# Tuning a minibinder against TonB

The target is TonB from Xanthomonadaceae, possibly a single domain of the protein. Its site consists mainly of strands and adjoining loops, which a 75-residue minibinder meets with two helices and a loop.

Target sequence: MPTPQPNPQTDLLSPTDAQRVQRDAEMARLAAEVHLRSEQYAKRPNRKFVSASTREYAYANYLRAWVDRAERVGNLNYPDEARRRRLGGKVVISVGVRRDGSVESSRVLVSSGTPALDAAALRVVQLAQPFPPLPRTKDDVDILQVTRTWLFLPGGELHDDR

Starting binder: MDEDFFFRFDDDDDGGISFEEFAENPEMFNDMMQAFWIEIEENPGLTQKQESRSFKRLFKLYRKRLKKELKKEKQ

Here is the predicted structure of the unmutated complex.
Amino acid sequence: MPTPQPNPQTDLLSPTDAQRVQRDAEMARLAAEVHLRSEQYAKRPNRKFVSASTREYAYANYLRAWVDRAERVGNLNYPDEARRRRLGGKVVISVGVRRDGSVESSRVLVSSGTPALDAAALRVVQLAQPFPPLPRTKDDVDILQVTRTWLFLPGGELHDDR
Amino acid sequence: MDEDFFFRFDDDDDGGISFEEFAENPEMFNDMMQAFWIEIEENPGLTQKQESRSFKRLFKLYRKRLKKELKKEKQ
């Protein structure tokens, strides 16, 4: 009795054929899922991480301009609830900036402990769009991930903790 | 959430190195942030509290690594 596993062509109408067709459909679905995930990985943007201590010549002026915009927008749009309640605190925020200055993502990495201030920081980022376009560098950066500590003062001022 | 971590970012006696001091090491900062970002991307749906917990865990690990490298340089 030959094994049917290498050449199962003659069993198309048997229960074994039905199991093979179902298995082949499952493998095709899995293969398509693997191809989709592989395509997503190949499209992963080139992400560079920068902070207050970034000394790289190519980014120093950009980060200064980025901070100036964030502070200006935040102070012009300081949240009414925070001012009224005299809320204060620090938040560590991380903002992904695309080549055109639009925001790819924003996250509070370390909460101030006060949800209103955390939400305010995220709103300031959205209102500040677009930030300055990314500098052209040899790094070929798609997303500049800017991580900063912001200080909300009870008197109603927002400062980047440079 | 660990309030000590927030208000003591630069005052962590476990490592002797504050987050702000750690971040002055661009290679270690970048390595930590890359590890953190991979974890976020591979675990969609984490809450902010869970992301903060992951960030703090990674900071402690990389701070320990930096301390170890600084000790080697003094020898």

All structures and binding effects here are computed predictions, with no experiment behind them. Each design mutates the incumbent, the best binder so far, which is initially the starting sequence.

## Where the helices meet the strands

Design 1 combines p.Ser52Asp and p.Phe55Val in helix 2 and is predicted to weaken binding. The binder's Ser52 hydrogen-bonds to the backbone of target Leu109, whereas Asp finds no steady partner. The smaller Val still reaches Leu109 but loses Phe55's contact with target Val110, and the binder shifts. Either loss could be responsible.

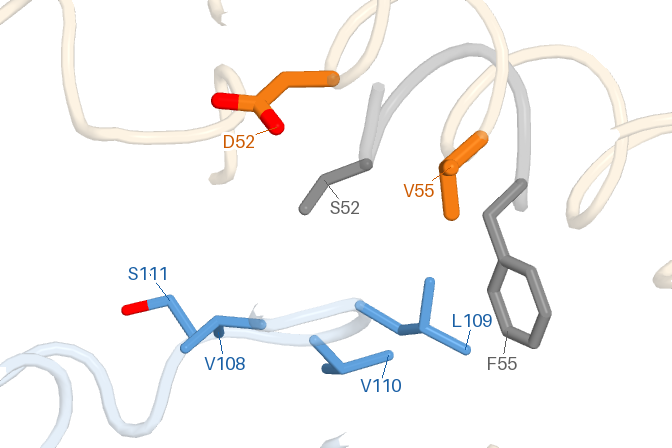
p.Ser52Asp and p.Phe55Val beside target Leu109 and Val110, with old side chains gray, new ones orange and target residues blue. In every panel, a dashed line is a polar contact in that particular model; the text follows the consensus of the predictions, so the two can differ.

With p.Asn30Gln in helix 1, design 2, the modelled interaction gets stronger. Asn only grazes target Phe49, while Gln, one methylene longer, rests against it and hydrogen-bonds to its backbone, so reach probably matters. Elsewhere, binder Phe29 gains target Phe49 and Val50, and binder Gln48 bonds to the backbone of target Val108, although binder Ala23 loses its backbone bond to target Ser53. This becomes the incumbent.

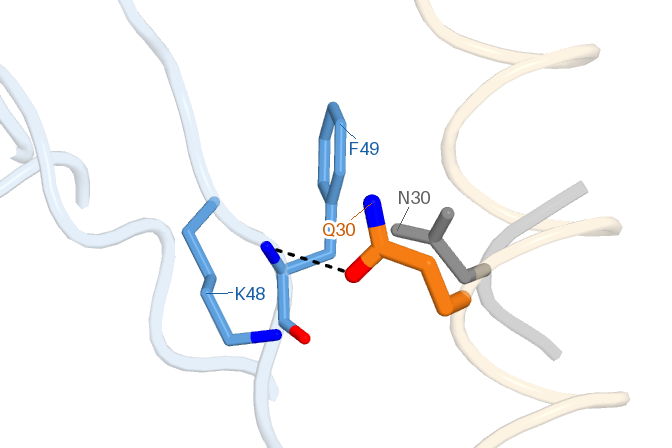
p.Asn30Gln beside target Lys48 and Phe49.

Design 3, p.Met33Lys, is predicted to bind far worse. In helix 1, Met33 lies against target Phe49; with Lys, the binder cannot be placed reliably. Burying a charge against an aromatic patch is a plausible cost.

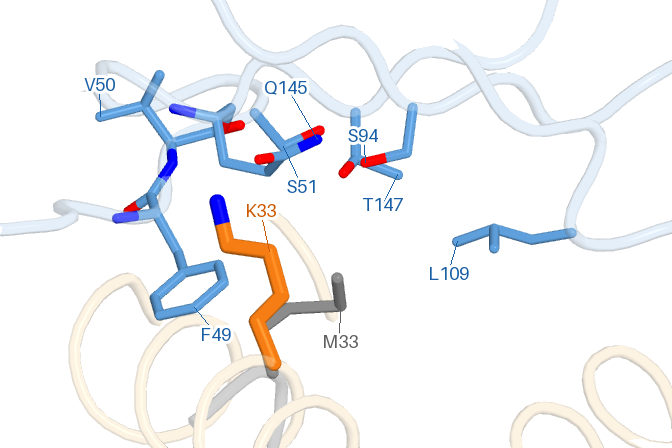
p.Met33Lys laid onto the incumbent's pose, near target Phe49, Ser51 and Thr147.

In design 4, p.Ile40Arg is expected to hurt badly. Ile40, further along helix 1, touches target Arg107, and the variant has no dependable docking arrangement. A likely explanation is repulsion between the two arginines.

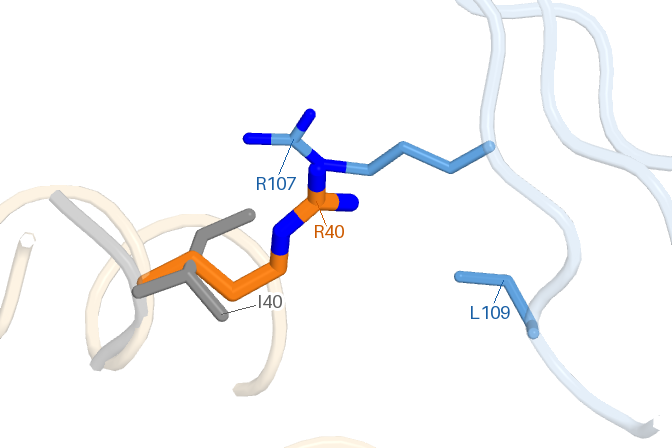
p.Ile40Arg laid onto the incumbent's pose, near target Arg107 and Leu109.

Design 5 pairs p.Glu24Lys with p.Glu51Ile, and the modelled interaction gets much weaker. The binder's loop residue Glu24 has no steady partner, but Glu51 in helix 2 forms a salt bridge with target Arg107, which Ile cannot make. The variant's placement is uncertain, and the lost bridge cannot be separated from the loop's charge reversal.

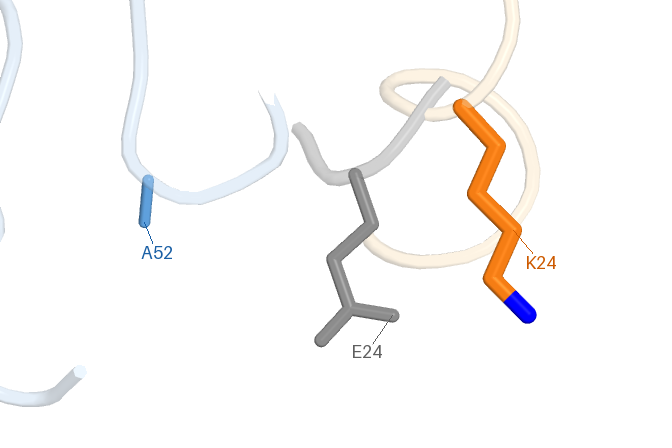
p.Glu24Lys near target Ala52.

## Around the target's Phe49

Design 6, with p.Phe29Ile and p.Gln30Ala in helix 1, is predicted to weaken binding greatly. Binder Phe29 spans target Phe49, Val50, Ser51 and Thr147, while Ile holds no lasting contact. Ala loses Gln30's hydrogen bond and only brushes Phe49. The binder adopts a different pose, perhaps because shrinking both neighbours removes an anchor.

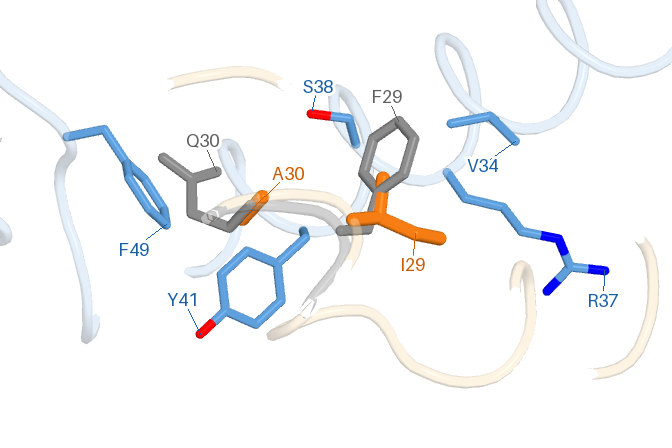
p.Phe29Ile and p.Gln30Ala, with the old binder laid onto the new pose, near target Arg37, Tyr41 and Phe49.

Design 7 tests p.Gln30Val alone and is predicted to bind much worse, with no trustworthy placement. Short, branched Val cannot reproduce Gln's side-chain hydrogen bond to the backbone of target Phe49, and it is less suited to a helix. This supports the inference that binder position 30 needs both length and a polar tip.

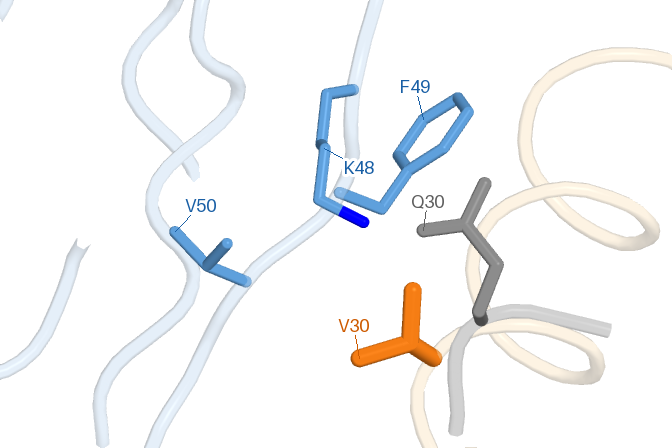
p.Gln30Val laid onto the incumbent's pose, near target Lys48, Phe49 and Val50.

For design 8, p.Gln30Trp with p.Met33Leu, the modelled interaction gets far weaker. Both original side chains touch target Phe49, and the variant docks without confidence. Bulky Trp may crowd the backbone that Gln reaches, or branched Leu may fit less well than flexible Met; neither mutation is tested alone.

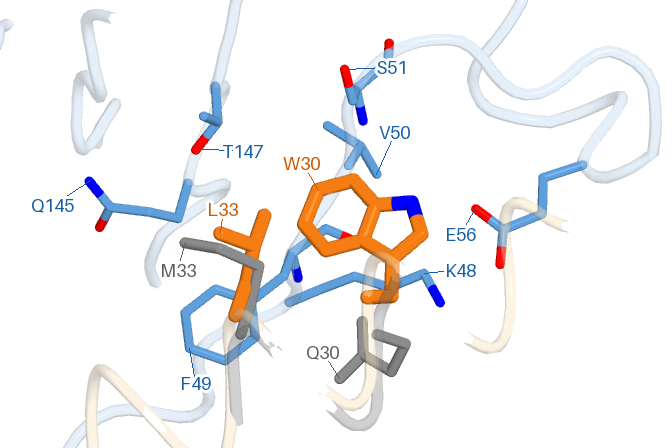
p.Gln30Trp and p.Met33Leu laid onto the incumbent's pose, near target Lys48, Phe49 and Ser51.

## Around the target's Arg107 and Leu109

Design 9 brings together p.Phe36Tyr and p.Glu51Lys, a pair expected to hurt severely. Phe36 in helix 1 sits against target Leu109, and binder Glu51 pairs with target Arg107. No reliable pose emerges. Tyr adds a hydroxyl at a hydrophobic contact and Lys puts a positive charge beside Arg107, so either could be at fault.

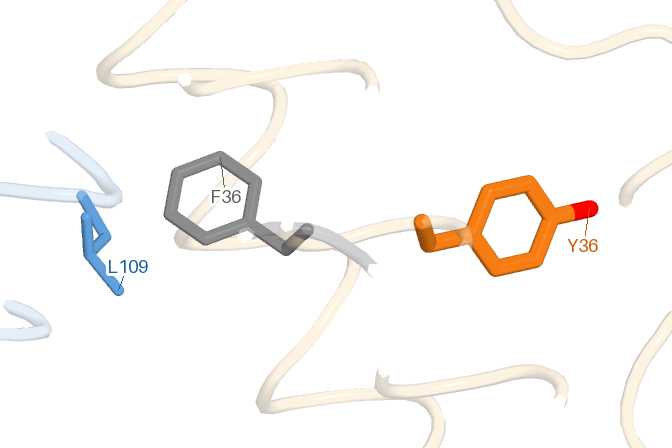
p.Phe36Tyr laid onto the incumbent's pose, near target Leu109.

Design 10, p.Ile40Leu, leaves predicted binding about the same, and the incumbent stays. Leu touches target Arg107 as Ile does. Taken with design 4, this suggests that the position tolerates a change in hydrocarbon shape more readily than a long, positive side chain.

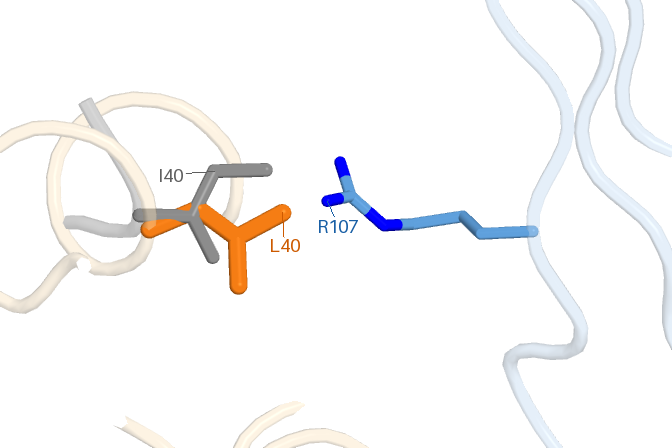
p.Ile40Leu beside target Arg107.

Design 11 combines p.Glu24Asp with p.Trp37Phe and is predicted to strengthen binding. Where Glu has no steady partner, Asp in the binder's loop forms a salt bridge with target Arg55. In helix 1, Phe keeps Trp's contacts with target Phe49, Arg107 and Gln145 but gives up Arg47.

The binder shifts, bringing its Ile17 onto target Val110 and its Phe19 onto target Ser51, with a backbone hydrogen bond from Phe19 to target Ser53. Binder Gln48 loses its bond to target Val108. The smaller ring may let the loop settle, or the salt bridge may draw it in. Neither can take sole credit, and both carry forward in the new incumbent.

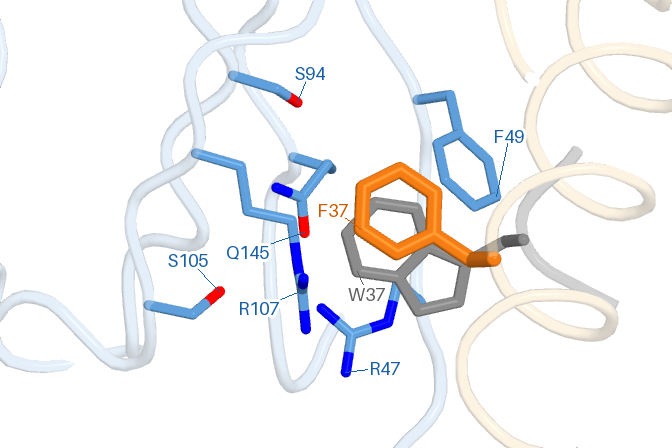
p.Trp37Phe among target Arg47, Phe49, Arg107 and Gln145.

## The binder's loops and helix 2

Design 12, p.Phe19Tyr in the loop before helix 1, is predicted to bind worse. Tyr retains the contacts with target Ser51 and Thr147 and the backbone bond to Ser53, but loses target Val92 as the binder shifts. The added hydroxyl probably suits this partly hydrophobic spot poorly.

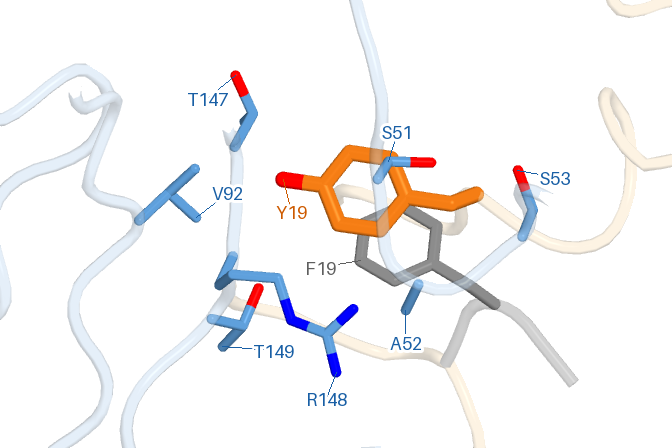
p.Phe19Tyr among target Ser51, Ser53, Val92 and Thr147.

In design 13, the loop mutations p.Phe22Gln and p.Thr47Ser are predicted to weaken binding sharply. Neither original residue has a steady target contact, nor does Ser47, but Gln22 hydrogen-bonds to target Ser51, Ser53 and Thr54. The binder moves: its Phe5 and Phe6 gain contacts, while its Phe19 loses target Val92. The contacts do not explain so large a drop, a reminder that extra hydrogen bonds guarantee nothing.

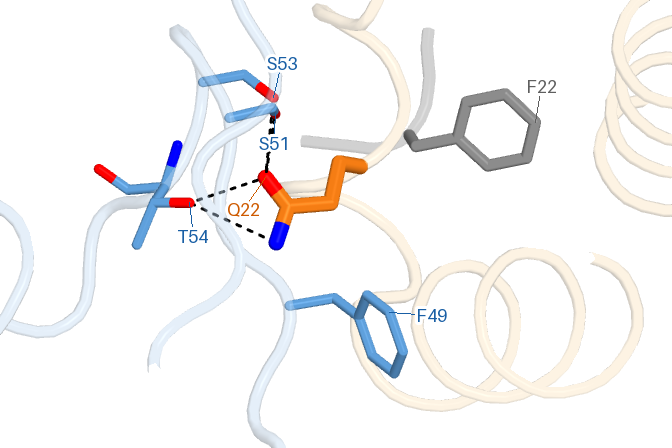
p.Phe22Gln beside target Ser51, Ser53 and Thr54.

With p.Ala23Gly and p.Pro26Glu, design 14, the modelled interaction gets weaker. In the loop, Gly skims target Ser53 and Arg55 just as Ala does. In helix 1, Glu only brushes target Lys48 and Phe49, where Pro has no steady contact. The binder shifts, its Phe6 and Phe7 gain contacts, and its Ile17 leaves target Val110. Both mutations add backbone flexibility, which may unsettle the loop.

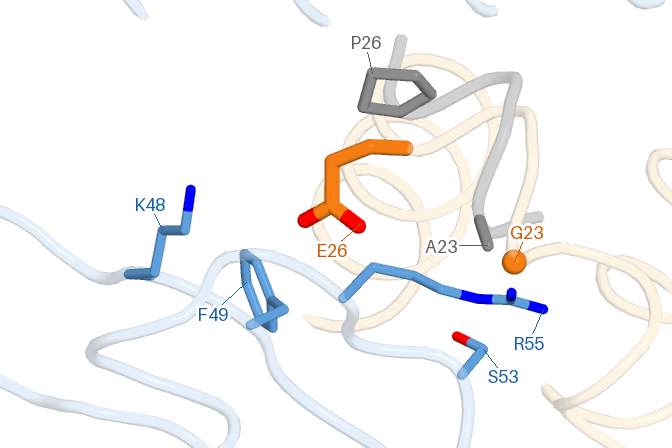
p.Ala23Gly and p.Pro26Glu, with the old binder laid onto the new pose, near target Lys48, Phe49, Ser53 and Arg55.

Design 15, p.Ser52Gln in helix 2, is expected to make little difference, and the incumbent stands. Ser bonds to the backbone of target Leu109; Gln bonds to that of Val108 instead and leans on Leu109. As the pose adjusts, binder Gln48 and Lys56 lose target Val108 and Val110, respectively. Gains and losses appear to cancel.

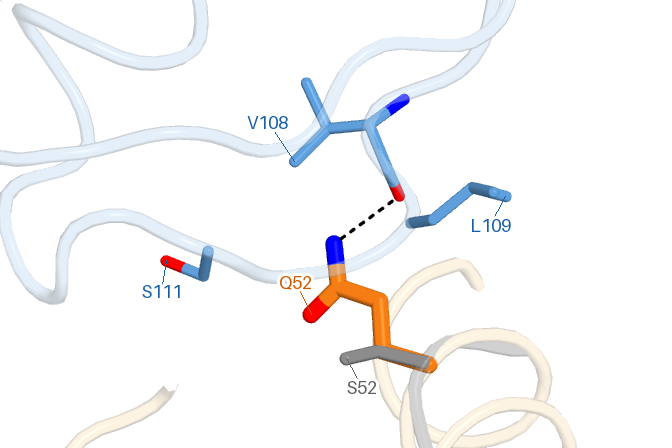
p.Ser52Gln, with the old binder laid onto the new pose, near target Val108, Leu109 and Ser111.

Design 16 joins p.Phe22Gln to p.Pro26Glu and is predicted to bind far worse. Replacing residues without steady partners, Gln merely grazes target Ser53, and Glu target Lys48 and Thr54. The binder shifts, its Ile17 loses target Val110, and its Phe19 loses target Ser51 and Ser53. Binder Phe22 and Pro26 may support the loop's shape, although neither is changed alone.

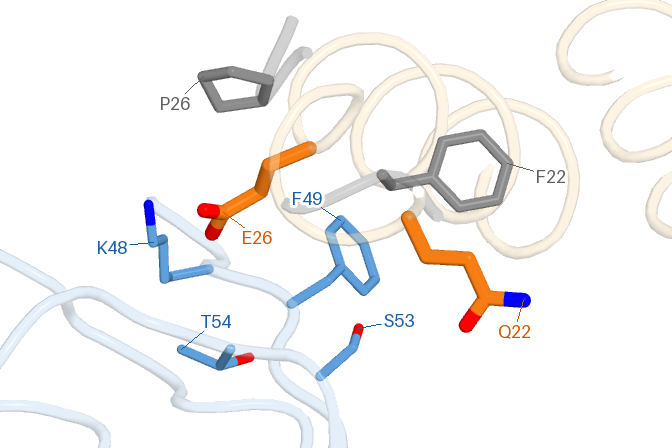
p.Phe22Gln and p.Pro26Glu, with the old binder laid onto the new pose, near target Lys48, Ser53 and Thr54.

For design 17, p.Asn25His in the loop and p.Arg53Lys in helix 2, predicted binding is essentially unchanged. Neither position holds a steady target contact before or after, which probably explains the tolerance. The incumbent remains.

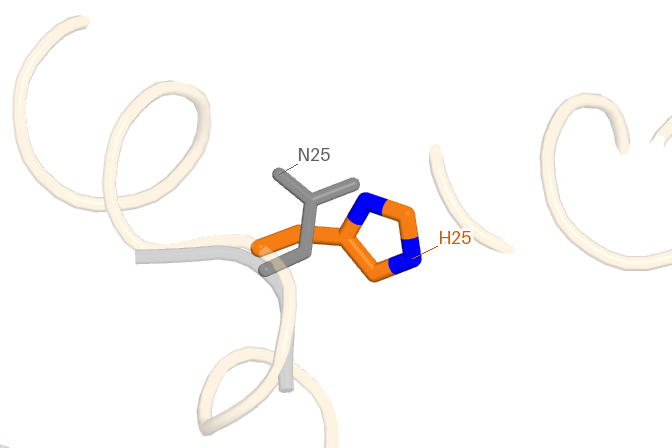
p.Asn25His, with no target residue close enough to be drawn.

## The whole interface

The overall best is design 11, carrying p.Glu24Asp, p.Asn30Gln and p.Trp37Phe. It is predicted to bind far better than the starting binder, with a confidently modelled interface.

Final binder: MDEDFFFRFDDDDDGGISFEEFADNPEMFQDMMQAFFIEIEENPGLTQKQESRSFKRLFKLYRKRLKKELKKEKQ

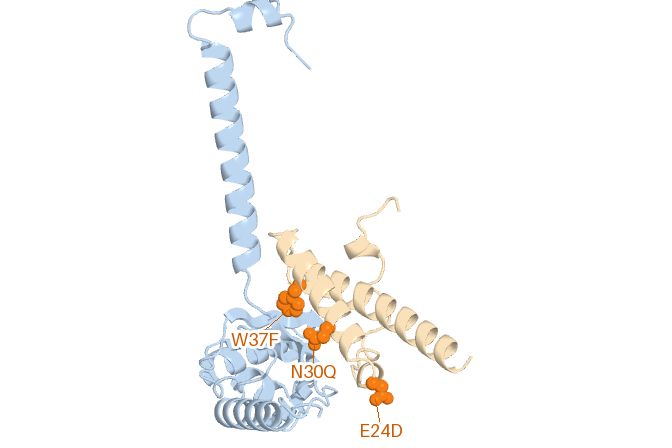
The final complex, with the target pale blue, the binder pale orange and side chains that differ from the start as orange spheres.

The predictions favor covering target Phe49 with the binder's hydrophobic Phe29, Met33 and Phe37, while Gln30 supplies a long polar side chain for its backbone. Target Leu109 and Val110 are met by the binder's Phe36, Phe55 and Ile17, with Ser or Gln at binder position 52 bonding to the strand's backbone. Phe is favored over Tyr at binder position 19, beside target Val92.

The favored design also answers the target's arginines with acids: binder Glu20 and Asp24 for Arg55, Glu41 for Arg44, and Glu51 for Arg107. Binder position 40 accepts Ile or Leu.

The predictions argue against Lys at binder position 33, Arg at 40 and Val at 30. Less directly, because the evidence comes from paired mutations, they discourage shrinking the binder's Phe29 or Phe55, removing its Glu51, or replacing its Phe22 and Pro26, even though those last two have no steady contact with the target.